# A minibinder for a Luteibacter phage tail protein

Target, the Luteibacter phage tail protein or possibly one domain of it: MPLLTKDQILSADRKKSKDVKVPEWGGSVRLQELSASDRDLWESEQITVSPDGSGAKFNPKHARARLIVRSLVDENGRRLFSDDEVAAVGSLSASTAQKLFNEARKLNAISNEDIKELEGNSDAGPSDGDSSTSASASA

Starting binder: SAKREMLDRIDETFDRIFAAARIAGGSPEAQAELSKLFSLLLHFRFDVAQLNGEPSEEDERDLDRLQRYLERIERALN

Every structure and outcome here is computed, and none rests on measurement.

## The target's strands and neighboring helices

Problem: With the starting binder as the reference, do p.Asp15Ser, p.Ala19Arg and p.Ser35Arg improve complementarity with the target?

Solution: Yes, predicted binding improves, and this design becomes the reference. On binder helix 1, Asp15 only grazed the target and Ala19 had no steady partner; Ser15 and Arg19 hydrogen-bond to the backbone of target Ala56 and Ser54, respectively. On helix 2, Arg35 forms salt bridges to target Asp40 and Glu43, an acidic patch that Ser35 left unengaged. Any of these replacements could contribute.

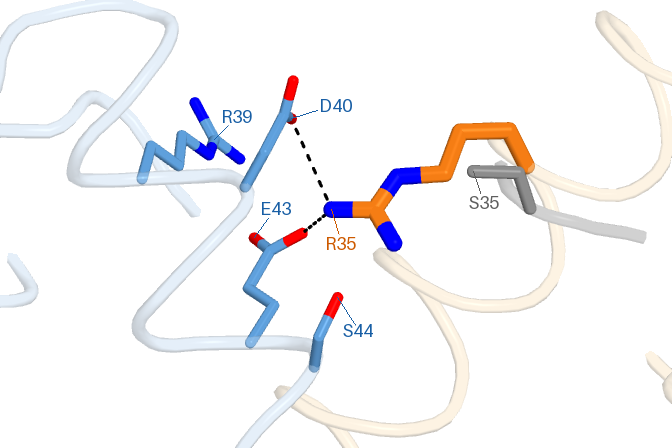
Binder p.Ser35Arg beside target Arg39, Asp40, Glu43 and Ser44, with the old side chain gray, the new one orange and target residues blue. Throughout, dashed lines are the polar contacts of just the one model drawn; the discussion ignores those that don't recur across predictions.

Problem: Do p.Phe46Leu, p.Arg65His and p.Tyr69Asp make the binder stickier?

Solution: No, it is predicted to be less sticky, so the reference stays. On helix 2, Leu46 loses the phenylalanine's contacts with target Gln46, Ala63 and Phe101, suggesting an underfilled pocket. On helix 3, His65 gives up the salt bridge to target Glu119, and Asp69 sets a charge against the nonpolar target Leu118.

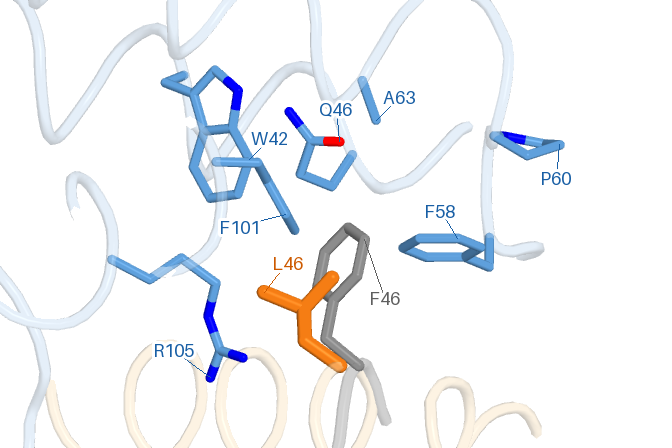
Binder p.Phe46Leu among target Trp42, Phe58, Ala63 and Phe101.

Problem: Is the design with p.Phe18Ala and p.Leu66Ile worth synthesizing for tighter binding?

Solution: Yes, the prediction favors it, and it becomes the reference. Phe18 lay against target Ile47, Val49 and Ala56, whereas Ala18 only skims that region. Ile66 meets target Ile115 as leucine did, and binder Arg35 gains a hydrogen bond to target Ser44. Removing the ring may let helix 1 settle differently, but the contacts do not clearly explain the gain.

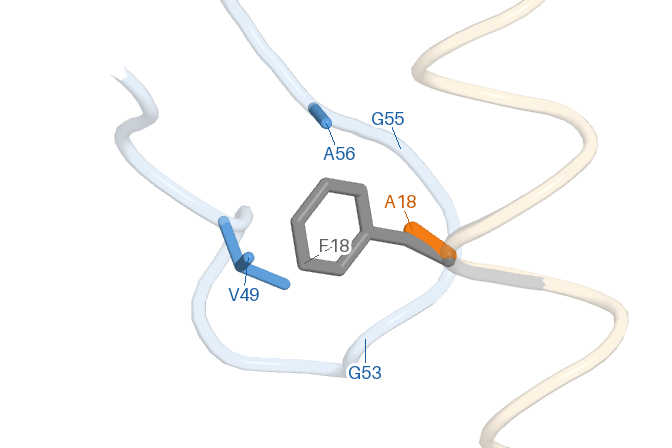
Binder p.Phe18Ala near target Val49, Gly53, Gly55 and Ala56, with the old binder laid onto the new pose.

## Polar contacts and the rim

Problem: Are p.Asp11Glu, p.Leu37Phe and p.Glu58Gln likely to gain or lose affinity?

Solution: They are predicted to lose affinity and are dropped. Binder positions 11 and 37 have little or no target contact either way. On helix 3, neutral Gln58 cannot keep the glutamate's salt bridge to target Lys116, and binder Asp62 loses its bridge to that lysine too. The lost charge pairing is a plausible cause.

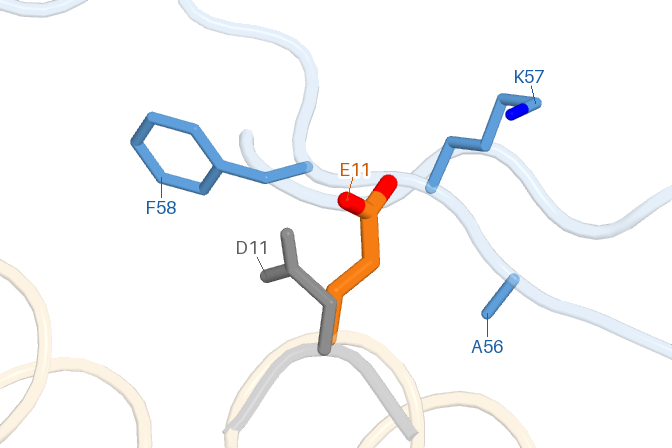
Binder p.Asp11Glu near target Ala56, Lys57 and Phe58.

Problem: Is binding diminished by p.Gln50Glu and p.Glu71Asp?

Solution: No, predicted binding is about the same, and the reference is retained. Gln50, on helix 2, hydrogen-bonded to target Asn102; Glu50 instead bonds to target Gln98 and pairs with target Arg105. One polar arrangement seems to substitute for another. Binder position 71 has no steady contact in either form.

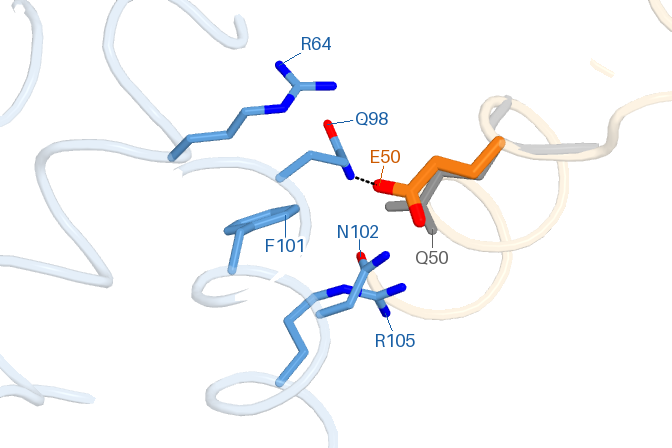
Binder p.Gln50Glu near target Gln98, Asn102 and Arg105.

Problem: Do p.His43Asp, p.Asp62Val and p.Arg72Thr improve the fit to the target?

Solution: No, modelled binding worsens, and none is kept. In the middle of helix 2, Asp43 gains a salt bridge to target Arg105 but surrenders histidine's packing against target Trp42 and Ile110 and its hydrogen bond to target Glu43. On helix 3, Val62 lets go of target Ile115 and Lys116, and Thr72 of target Ser122. The new bridge apparently cannot cover these losses.

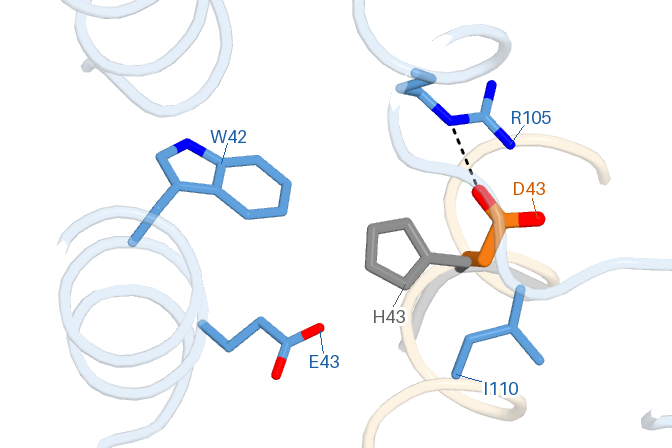
Binder p.His43Asp among target Trp42, Glu43, Arg105 and Ile110.

Problem: Is the binder stickier with p.Phe14Tyr, p.Glu29Asp and p.Arg72Lys?

Solution: No, it is computed to be less sticky, and the reference holds. Tyr14, on helix 1, rests on target Ile47 just as phenylalanine did, and binder position 29 remains without a steady partner. Lys72 keeps arginine's charge but loses its hydrogen bond to target Ser122, and binder Arg35 loses its bond to target Ser44. Even conservative replacements can disturb contacts, though the culprit here is unclear.

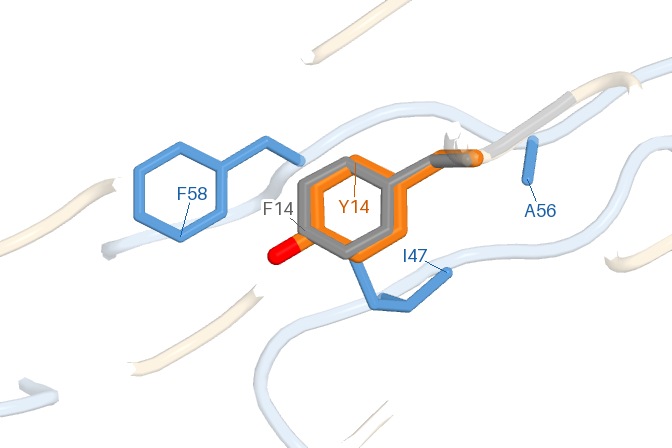
Binder p.Phe14Tyr near target Ile47, Ala56 and Phe58.

Problem: If tighter binding is the goal, is the design with p.Ser15Asp and p.Arg35Gln worth making?

Solution: No, it is expected to bind worse and is set aside. Asp15 still hydrogen-bonds to the backbone of target Ala56, although serine's packing on target Gly55 goes. Shorter, uncharged Gln35 merely brushes target Glu43, abandoning arginine's salt bridges and hydrogen bonds around target Asp40, Glu43 and Ser44. That looks like the greater loss, though it is not tested alone.

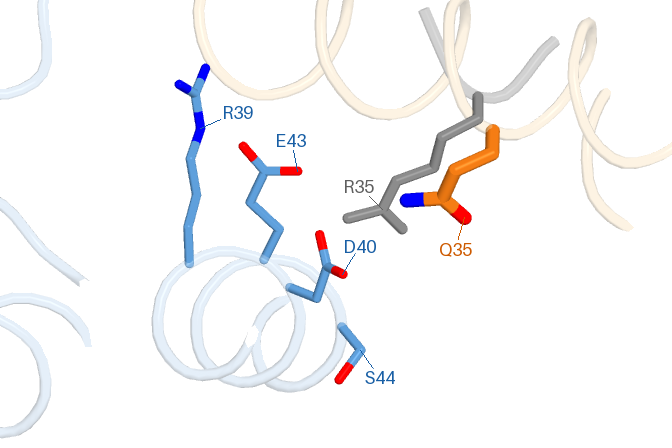
Binder p.Arg35Gln beside target Arg39, Asp40, Glu43 and Ser44.

## Around target Ile115 and Leu118

Problem: Should we expect p.Lys36Leu, p.Leu37Ala and p.Leu42Val to raise or lower affinity?

Solution: Predicted affinity rises, and this design becomes the reference. All three sit on helix 2. Leu36 gives target Leu118 a nonpolar partner where lysine hardly reached it, while Ala37 gives up only a glancing contact. Val42 keeps leucine's contact with target Gln46 but leaves target Glu43 and Phe58. Binder Phe14 now meets target Phe58 and binder Phe38 meets target Ser44, so trimming may make room for neighbors.

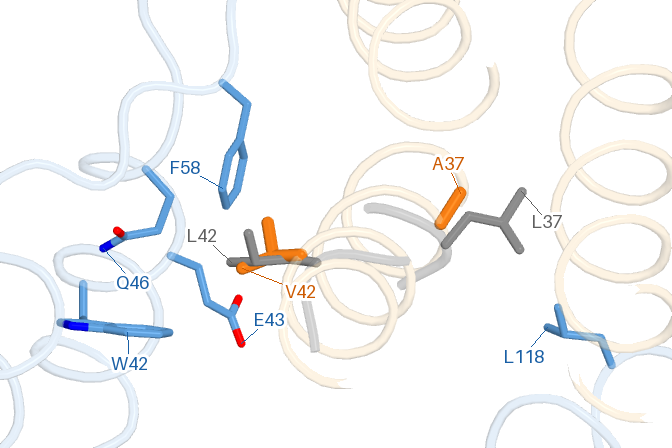
Binder p.Leu42Val and p.Leu37Ala with target Glu43, Gln46, Phe58 and Leu118.

Problem: Does p.Leu40Ile diminish binding?

Solution: No, predicted binding is enhanced, and this design is the new reference. On helix 2, Ile40 keeps target Ile115 and Leu118 and trades contact with the charged target Asp114 for the nonpolar Ile110. Binder His43 also gains a hydrogen bond to target Arg39. This lone replacement earns the credit, probably because its branching better suits the hydrophobic patch. The gain comes even though binder Asp62 loses its salt bridge to target Lys116.

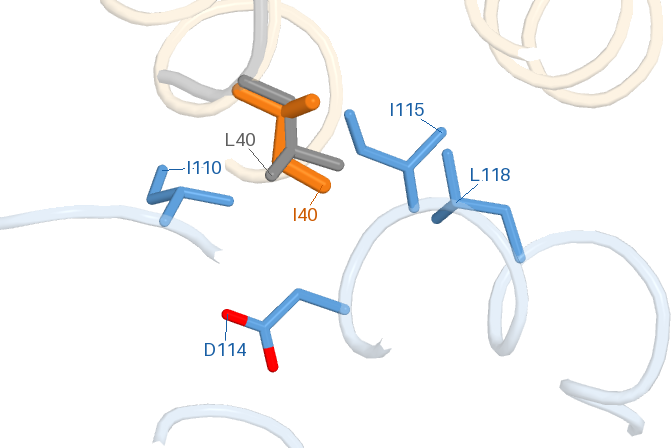
Binder p.Leu40Ile among target Ile110, Asp114, Ile115 and Leu118.

Problem: Does p.Ile66Val improve complementarity?

Solution: No, computed binding is essentially unchanged, so Ile66 stays. Both side chains reach from helix 3 to target Leu118, which suggests that isoleucine's extra carbon adds little.

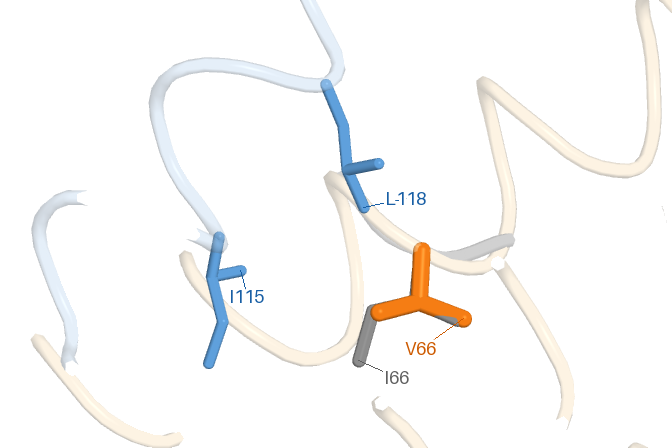
Binder p.Ile66Val near target Ile115 and Leu118.

## The flanking helices and the middle of helix 2

Problem: Do p.Ala18Asn and p.Arg22Tyr make for a stickier binder?

Solution: No, it is predicted to be far less sticky, and both are rejected. On helix 1, Asn18 keeps alanine's contact with target Val49 and adds target Ala56, placing a polar amide against nonpolar side chains. Tyr22 loses arginine's hydrogen bond to the backbone of target Asp52 and scarcely meets that loop. Either change could account for the drop.

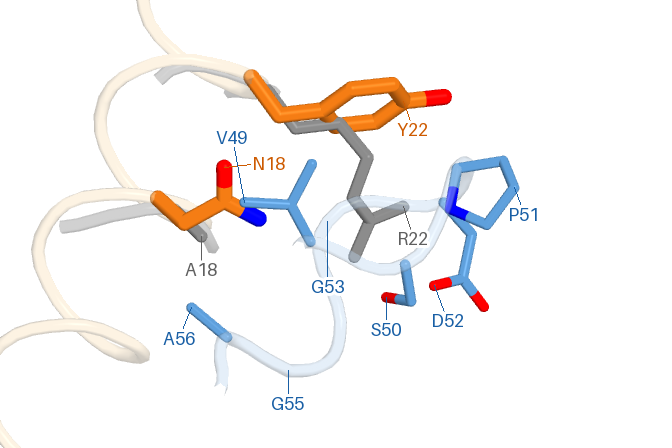
Binder p.Ala18Asn and p.Arg22Tyr along target Val49, Asp52, Gly53 and Ala56.

Problem: Would the design with p.Arg65Trp and p.Arg72Val be worth synthesizing?

Solution: No, it is predicted to bind worse, leaving the reference in place. Trp65 lies against target Asn112 and Ile115 but forfeits arginine's salt bridge to target Glu119. Val72 loses the hydrogen bond to the backbone of target Leu118. Binder Ile40 also slips off target Ile110 and Leu118, so the changes on helix 3 may unsettle the nearby packing.

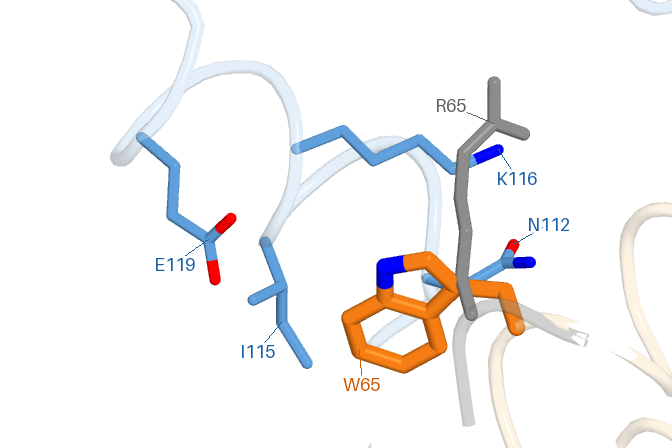
Binder p.Arg65Trp near target Asn112, Ile115, Lys116 and Glu119.

Problem: Is affinity likely to rise or fall with p.Arg22Glu and p.Arg45Pro?

Solution: Predicted affinity falls sharply, and neither is carried forward. Arg22 bonded to the backbone of target Asp52, and Arg45 lay against target Phe58. The new design cannot be placed on the target with confidence, so its contacts are unknown. Proline, lacking a backbone NH, may disrupt helix 2, and Glu22 may be repelled by target Asp52.

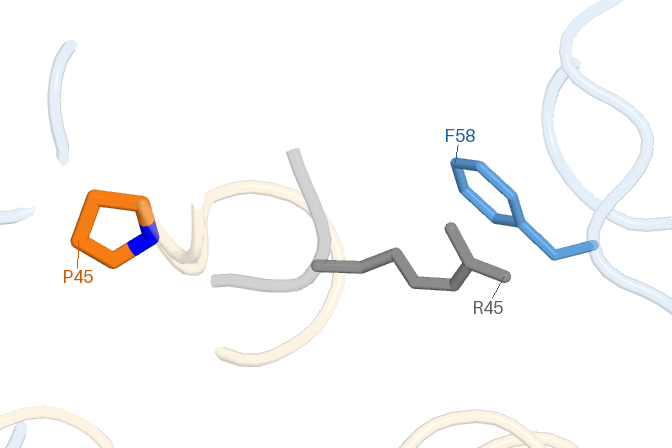
Binder p.Arg45Pro near target Phe58, with the variant laid onto the earlier design's pose.

Problem: Is binding diminished with p.Phe46Thr and p.Arg68Lys?

Solution: Yes, predicted binding is greatly diminished, and the reference stands. Thr46 retains target Phe101 and Arg105 but loses target Trp42, Gln46, Phe58, Pro60 and Ala63. On helix 3, Lys68 drops arginine's salt bridge to target Glu119. As with leucine earlier, the pocket seems to need more bulk than binder position 46 now supplies, although both designs carry other replacements.

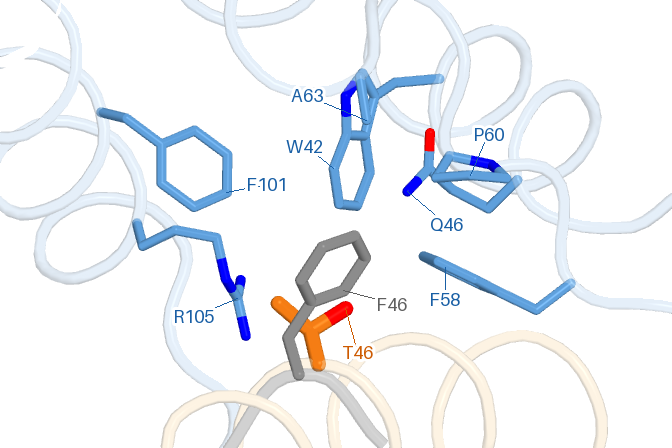
Binder p.Phe46Thr among target Trp42, Phe58, Pro60, Ala63 and Phe101.

Problem: Do p.Arg35His, p.Ser39Arg and p.Asp62Ala improve complementarity at the interface?

Solution: No, predicted binding worsens, and they are discarded. His35, like glutamine before it, cannot maintain arginine's network around target Asp40. Binder Arg39 turns serine's hydrogen bond with target Glu43 into a salt bridge, but sits near the target's own Arg39, inviting repulsion. Ala62 loses touch with target Ile115.

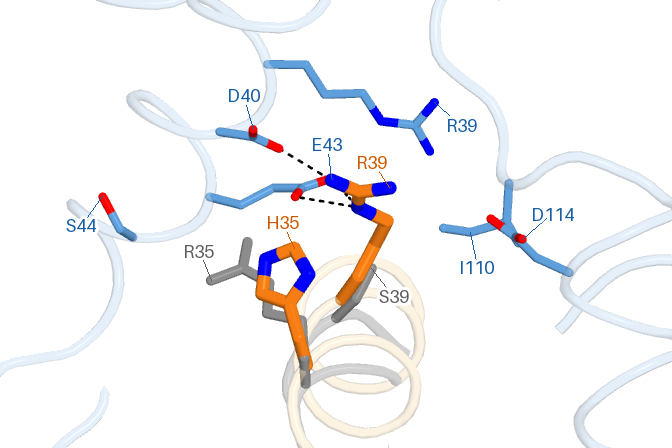
Binder p.Ser39Arg and p.Arg35His near target Arg39, Asp40, Glu43 and Ile110.

## The whole interface

The best design carries p.Asp15Ser, p.Phe18Ala, p.Ala19Arg, p.Ser35Arg, p.Lys36Leu, p.Leu37Ala, p.Leu40Ile, p.Leu42Val and p.Leu66Ile. It is predicted to bind far better than the start, with a confidently modelled interface.

Final binder: SAKREMLDRIDETFSRIARAARIAGGSPEAQAELRLAFSILVHFRFDVAQLNGEPSEEDERDLDRIQRYLERIERALN

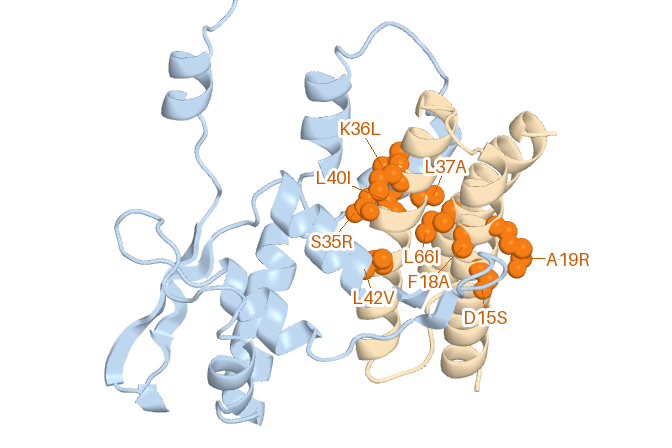
The final complex, with the target pale blue, the binder pale orange and side chains that differ from the start as orange spheres.

What does this target want? On helix 2, the predictions favor a large aromatic at binder position 46, filling the pocket of target Trp42, Phe58, Pro60, Ala63 and Phe101. They also favor arginine at 35 for target Asp40 and Glu43, histidine at 43, a compact valine at 42, and nonpolar Leu36 and Ile40 toward target Leu118. Among the gains, only that of Ile40 is isolated.

On helix 1, they favor a small residue at 18, with Ser15, Arg19 and Arg22 bonding to the target's backbone from Asp52 to Ala56. On helix 3, they favor arginines at 65, 68 and 72 around target Leu118 and Glu119. Binder position 66 tolerates isoleucine or valine, and 50 glutamine or glutamate.

The predictions argue against shrinking binder Phe46, removing those arginines even for lysine, putting proline within helix 2, and buying a salt bridge at the cost of packing or beside a like charge.